Side-chain swaps in a minibinder against a UspA domain-containing protein

The target is a UspA domain-containing protein, or one domain of it: MYKKILVAFDGSEPSRNALDHAVSIANKWKSELRILSVVPRVMMPVFPDEGFGAAPITAAQDMSDYQEKMKNIYAKSLQEAEEDIKEAFPDLKVSTYLMEGRPSGIIVEEAEKENADLIVIGSRGLGGITGWILGSTSRRVVESCTKPILVVKNPQ

The starting design is a 74-residue minibinder: SREELAERLRRRIRRQGRDRFVFPAVSGGRPIYVYLRRDPEAEEPDEEEVERQVRRALEIFEALGDDVELEDDQ

Backbone model:
């Protein structure tokens, strides 16, 4: 019996479908559901041949502001998902986690750290490819993690 | 049936590679994949490991509900 289920959520339709499946399983097994969102870290480009000897401070500030806005978007989406689940399934034990970094690495690390019994992920996150082929995050999780993994695809 | 599903899972596990098992299926009209990994600490592998992996897969499919269909082997 699966006692801890970790689901990766980024607000995209594939991850929402994955979340729906994770909720259904957790409700049937009376499992603890852990919802993990990972905000990807934005890297600032370097353009030495473009005359960026004095890179604009506003460009560096804009990237930091962008990262904070992304964090807030993910946090809001995660909170809304948690509220909806708790309203529909008030007896379900749900917790949420928002982290920053490389999504696949964070997902695998958290699954191992908390000894999750099942990982639920969508076939794609932001920027992935459709069909039965996995997006880069899902593929890396499948390749790296030793836990059972349920991948949920969009039916389109 | 559960018994038919278990036998199909058993055949897939015996056919697939030794490191990872993949079970394509449809749940509620939605394509899914169940990935299981061989226990790296298993020494006398075959029948006990097979039955353990069948049980793990069955638990997932049963939790997904009655409308789960394992895709046929290729």

A model predicts all the structures and binding outcomes here; none comes from a laboratory measurement.

The binder's second strand runs alongside a target strand, with Pro31, Tyr33 and Tyr35 making backbone hydrogen bonds to target Lys153, Val151 and Ile149. Its second helix lays Ile60, Ala63 and Leu64 against a largely hydrophobic target patch that includes Tyr2, Ile25, Trp29 and Leu118. Each design swaps binder residues in the parent sequence, the best so far, and is compared with it.

1. Problem: What does isoleucine 60 to methionine do in the second helix? Solution: Predicted binding is reduced. Met60 keeps isoleucine's contacts with target Tyr2 and Leu118 and adds Pro148, but binder Arg56 and Glu59 lose contacts with Tyr2. The longer, more flexible chain may unsettle the helix. Ile60 stays.

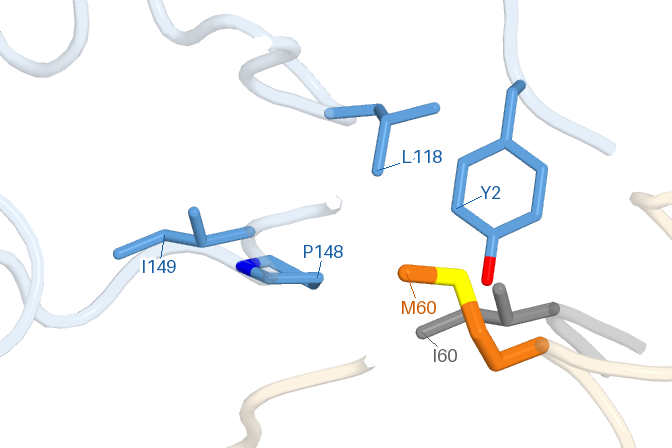
Isoleucine 60 to methionine near target Tyr2, Leu118 and Pro148, with the old binder overlaid on the new pose and the old side chain gray, the new orange and target residues blue. These views use one predicted model apiece and draw its polar contacts as dashes; the text counts only contacts that most of the models share.

2. Problem: How does isoleucine 32 to valine fare in the second strand? Solution: It is predicted to be tolerated. Both branched side chains meet target Leu150 and Val152, so the extra carbon seems dispensable. Without a gain, the parent sequence stands.

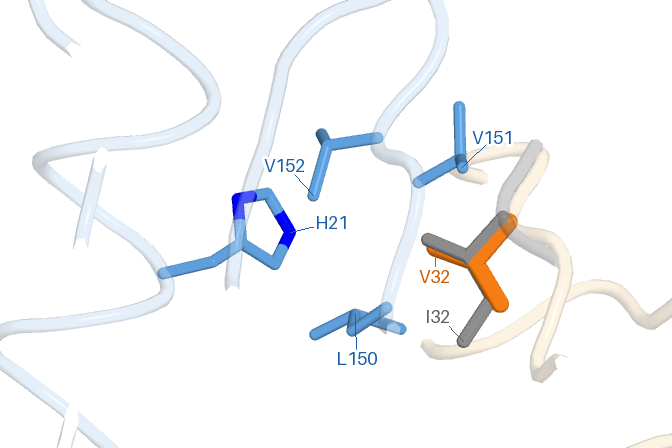
Isoleucine 32 to valine beside target Leu150 and Val152.

3. Problem: What follows from alanine 63 to glycine in the second helix? Solution: The design is predicted to bind better. Alanine rests against target Ile25 and Trp29, whereas glycine makes backbone hydrogen bonds with Ser24 and Ile25. Removing the methyl group probably lets the helix approach more closely. Gly63 joins the parent sequence.

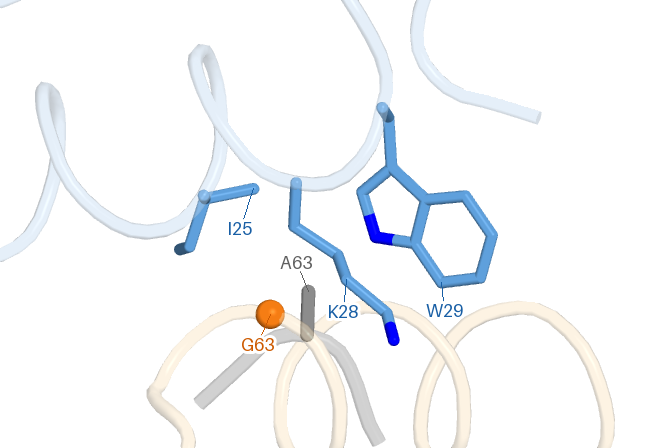
Alanine 63 to glycine near target Ile25, Lys28 and Trp29.

4. Problem: What about glycine 63 to glutamate? Solution: This is a large predicted loss. Glu63 reaches target Tyr2 and Trp29, but the bonds to Ser24 and Ile25 disappear. A long, charged side chain probably obstructs the close approach. Gly63 remains.

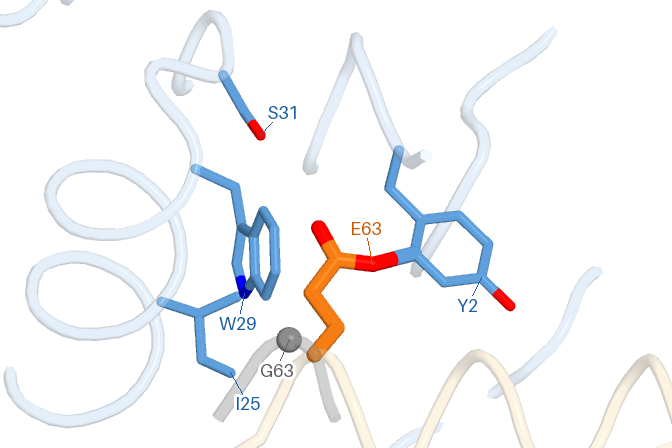
Glycine 63 to glutamate near target Tyr2, Ile25 and Trp29, with the old binder overlaid on the new pose.

5. Problem: How does arginine 30 to histidine affect the second strand? Solution: Predicted binding is improved. Arginine touches target Asn17 and Val152; histidine keeps both, hydrogen-bonds to Asn17 and adds His21, Asn154 and Pro155. A compact ring appears to fit this partly polar site better. Binder Ser27 also gains a hydrogen bond to target His21. His30 is carried forward.

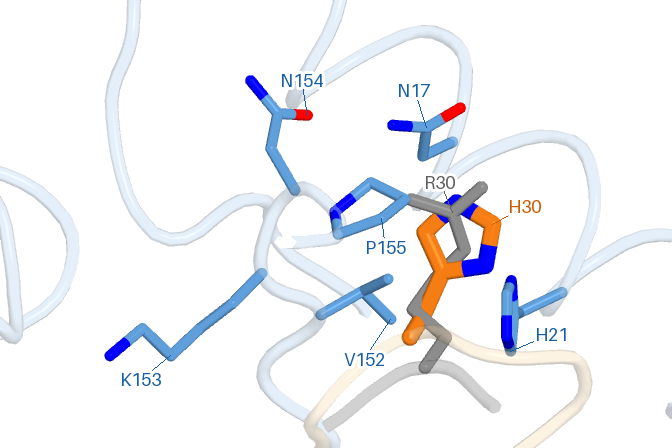
Arginine 30 to histidine among target Asn17, His21, Val152 and Pro155.

6. Problem: What does tyrosine 35 to phenylalanine do in the same strand? Solution: Predicted binding is essentially unchanged. The ring still covers target Val142 and Val151, adds Leu134, and leaves the backbone bond to Ile149 intact. The hydroxyl seems unnecessary on this hydrophobic surface. The swap is not kept.

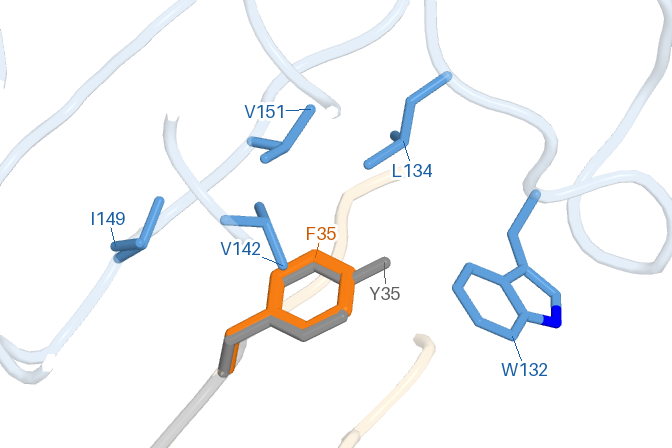
Tyrosine 35 to phenylalanine near target Leu134, Val142 and Val151.

7. Problem: How do proline 31 to glutamine and glycine 63 to alanine fare together? Solution: Predicted binding is weaker. In the strand, Gln31 preserves proline's contacts with target Lys153. In the helix, Ala63 trades the bonds to target Ser24 and Ile25 for side-chain contact with Ile25 and Trp29. Undoing design 3 is a plausible cause, though glutamine may contribute. Both are dropped.

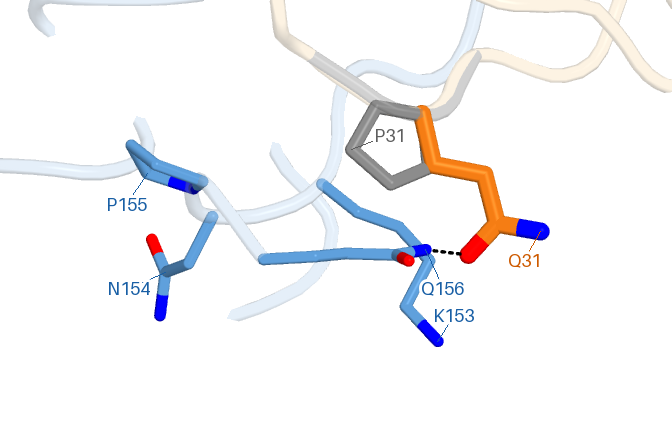
Proline 31 to glutamine near target Lys153 and Pro155.

8. Problem: What comes of proline 31 to methionine with arginine 56 to tyrosine? Solution: The pair is predicted to be severely damaging. Met31 meets target Lys153 as proline does. In the second helix, Tyr56 retains the backbone bond with target Tyr2 but loses Pro148. Losing proline's rigidity or arginine's reach could matter, but their effects cannot be separated. Neither swap stays.

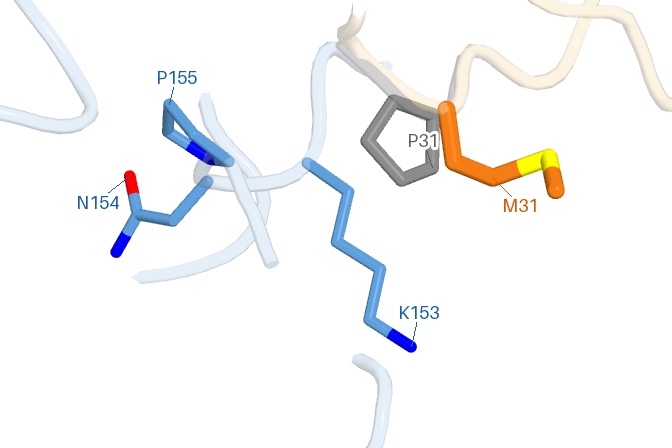
Proline 31 to methionine near target Lys153 and Asn154.

9. Problem: What happens with valine 34 to methionine plus isoleucine 60 to leucine? Solution: The design is predicted to bind worse. Strand position 34 only grazes target Ile149 and Leu150 either way. Leu60 adds target Ile25 to Tyr2 and Leu118, while binder Arg37 and Glu59 lose bonds to the target backbone. Altered shape at either position may shift the fit. The parent sequence stands.

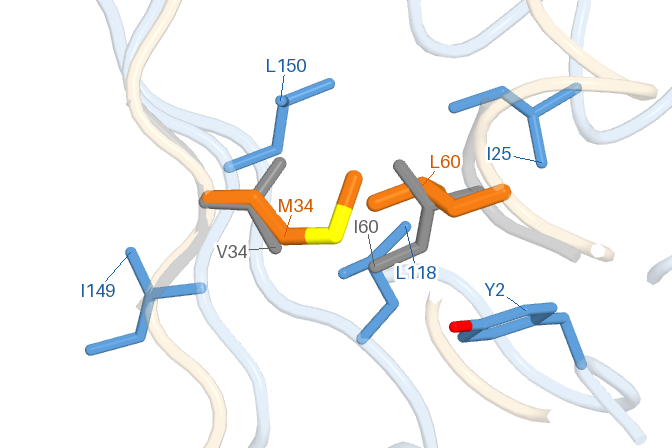
Isoleucine 60 to leucine and valine 34 to methionine near target Tyr2, Ile25, Leu118 and Leu150.

10. Problem: What does arginine 56 to glutamate do alone? Solution: It gives a predicted loss. The backbone bond with target Tyr2 survives, but contact with Pro148 goes and the binder's nearby strand rearranges its contacts. As with tyrosine, the missing long, positive side chain may be responsible. Arg56 is retained.

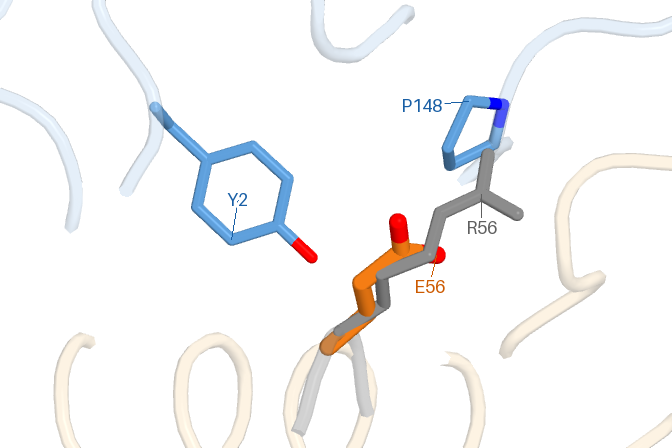
Arginine 56 to glutamate near target Tyr2 and Pro148.

11. Problem: How does serine 27 to leucine fare in the first strand? Solution: Predicted binding is much weaker. Leucine touches target His21 but cannot replace serine's hydrogen bond to it, and binder His30 and Arg56 also lose contacts. Hydrophobic bulk probably crowds this polar spot. Ser27 stays.

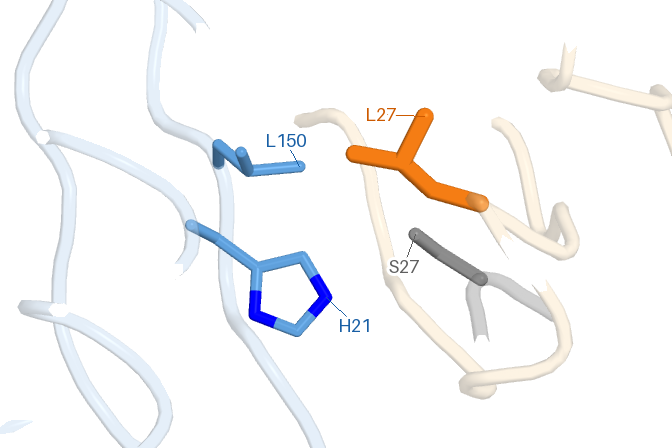
Serine 27 to leucine near target His21 and Leu150.

12. Problem: What follows from arginine 37 to tyrosine with glutamate 62 to valine? Solution: Together they are predicted to be tolerated. In the strand, Tyr37 still meets target Thr146 but gives up arginine's bonds to the backbone of Val142 and Glu143. In the helix, Val62 settles against target Trp29, which glutamate only brushes. These effects may cancel. Neither swap is adopted.

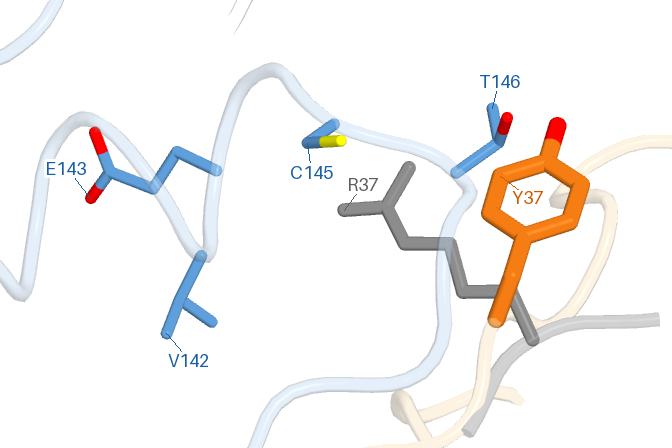
Arginine 37 to tyrosine near target Val142, Glu143 and Thr146.

13. Problem: What about arginine 55 to phenylalanine in the second helix? Solution: Predicted binding hardly moves. Arginine has no consistent contact and phenylalanine merely skims target Met1, suggesting a peripheral position. The parent sequence keeps Arg55.

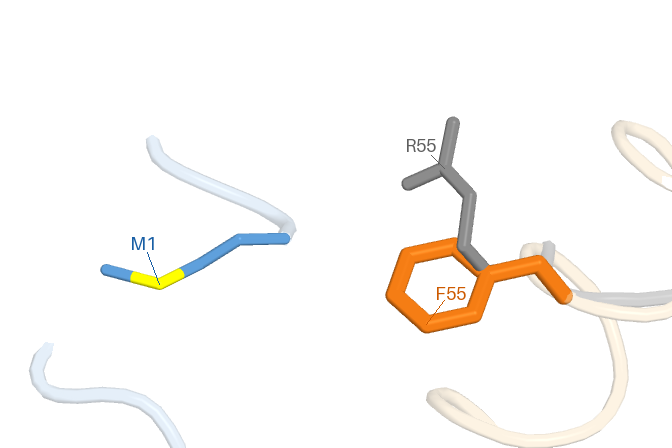
Arginine 55 to phenylalanine near target Met1.

14. Problem: How does tyrosine 33 to phenylalanine affect the second strand? Solution: The swap is predicted to be tolerated. Contact with target Lys153 and the backbone bond to Val151 persist, and Trp132 is added. Again the hydroxyl seems expendable. Tyr33 remains.

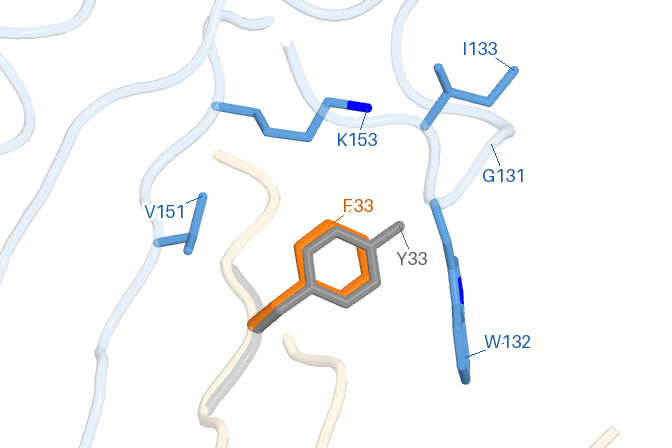
Tyrosine 33 to phenylalanine near target Trp132, Val151 and Lys153.

15. Problem: What does leucine 36 to isoleucine do in that strand? Solution: It is predicted to be damaging. Leucine sits against target Pro148, which isoleucine scarcely reaches, and binder Gly63 loses its bond to target Ser24. Branching nearer the backbone probably suits this spot less well. Leu36 stays.

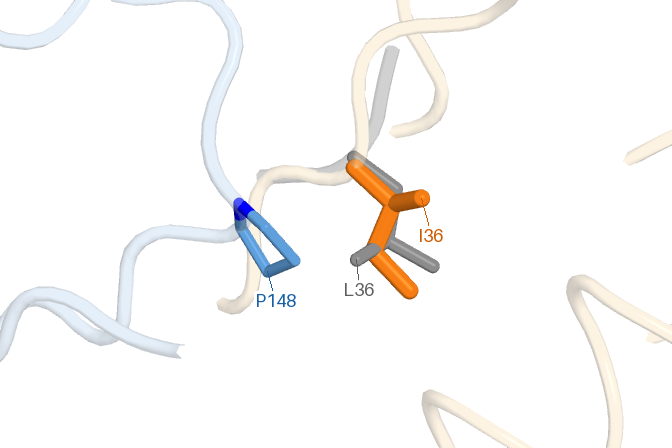
Leucine 36 to isoleucine beside target Pro148.

16. Problem: How does histidine 30 to phenylalanine fare? Solution: Predicted binding is about the same. Phenylalanine still touches target Asn17, His21, Val152 and Pro155, although the hydrogen bond to Asn17 goes, as does binder Ser27's bond to His21. Ring shape may therefore matter more than those bonds. His30 is retained.

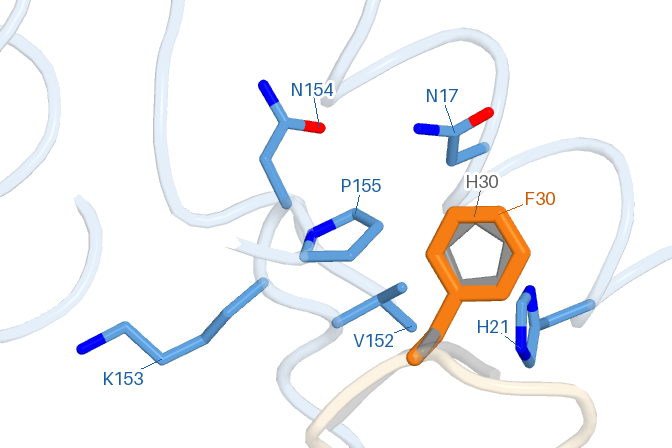
Histidine 30 to phenylalanine among target Asn17, His21, Val152 and Pro155.

17. Problem: What comes of two loop swaps, glycine 28 to lysine and proline 45 to valine? Solution: The pair is predicted to be advantageous. Lys28 lies against target His21, where glycine has no lasting contact, while position 45 has none before or after. Lysine's long chain is the more obvious explanation, but an indirect effect of valine is possible. Both are kept.

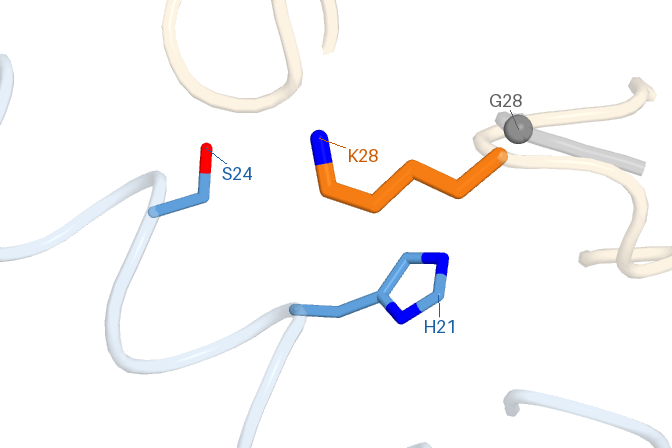
Glycine 28 to lysine near target His21 and Ser24.

Design 17, carrying Lys28, His30, Val45 and Gly63, is the best overall. It is predicted to bind far better than the starting design, with a confidently modelled interface.

Its sequence is: SREELAERLRRRIRRQGRDRFVFPAVSKGHPIYVYLRRDPEAEEVDEEEVERQVRRALEIFEGLGDDVELEDDQ

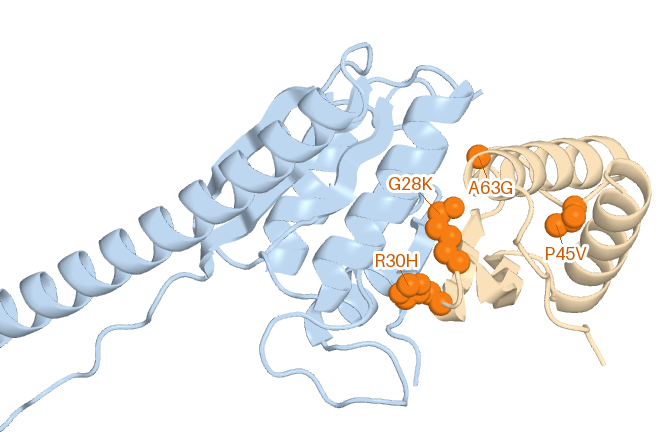
The final complex, with the target pale blue, the binder pale orange and side chains that differ from the start as orange spheres.

For this target, the predictions favor a binder strand paired with target Ile149, Val151 and Lys153. Along it, binder position 30 prefers a ring, 32 accepts isoleucine or valine, 33 and 35 take tyrosine or phenylalanine, and 36 prefers leucine to isoleucine. Near target His21, they favor a small polar serine at binder position 27 and possibly lysine at 28. In the binder helix, they favor Arg56, Ile60 against target Tyr2 and Leu118, and glycine at 63 beside target Ser24 and Ile25.

The predictions discourage hydrophobic bulk at binder position 27, glutamate at 56, methionine at 60 and added side chains at 63, especially glutamate. Replacing binder Pro31 also warrants caution, although that swap is never tested alone.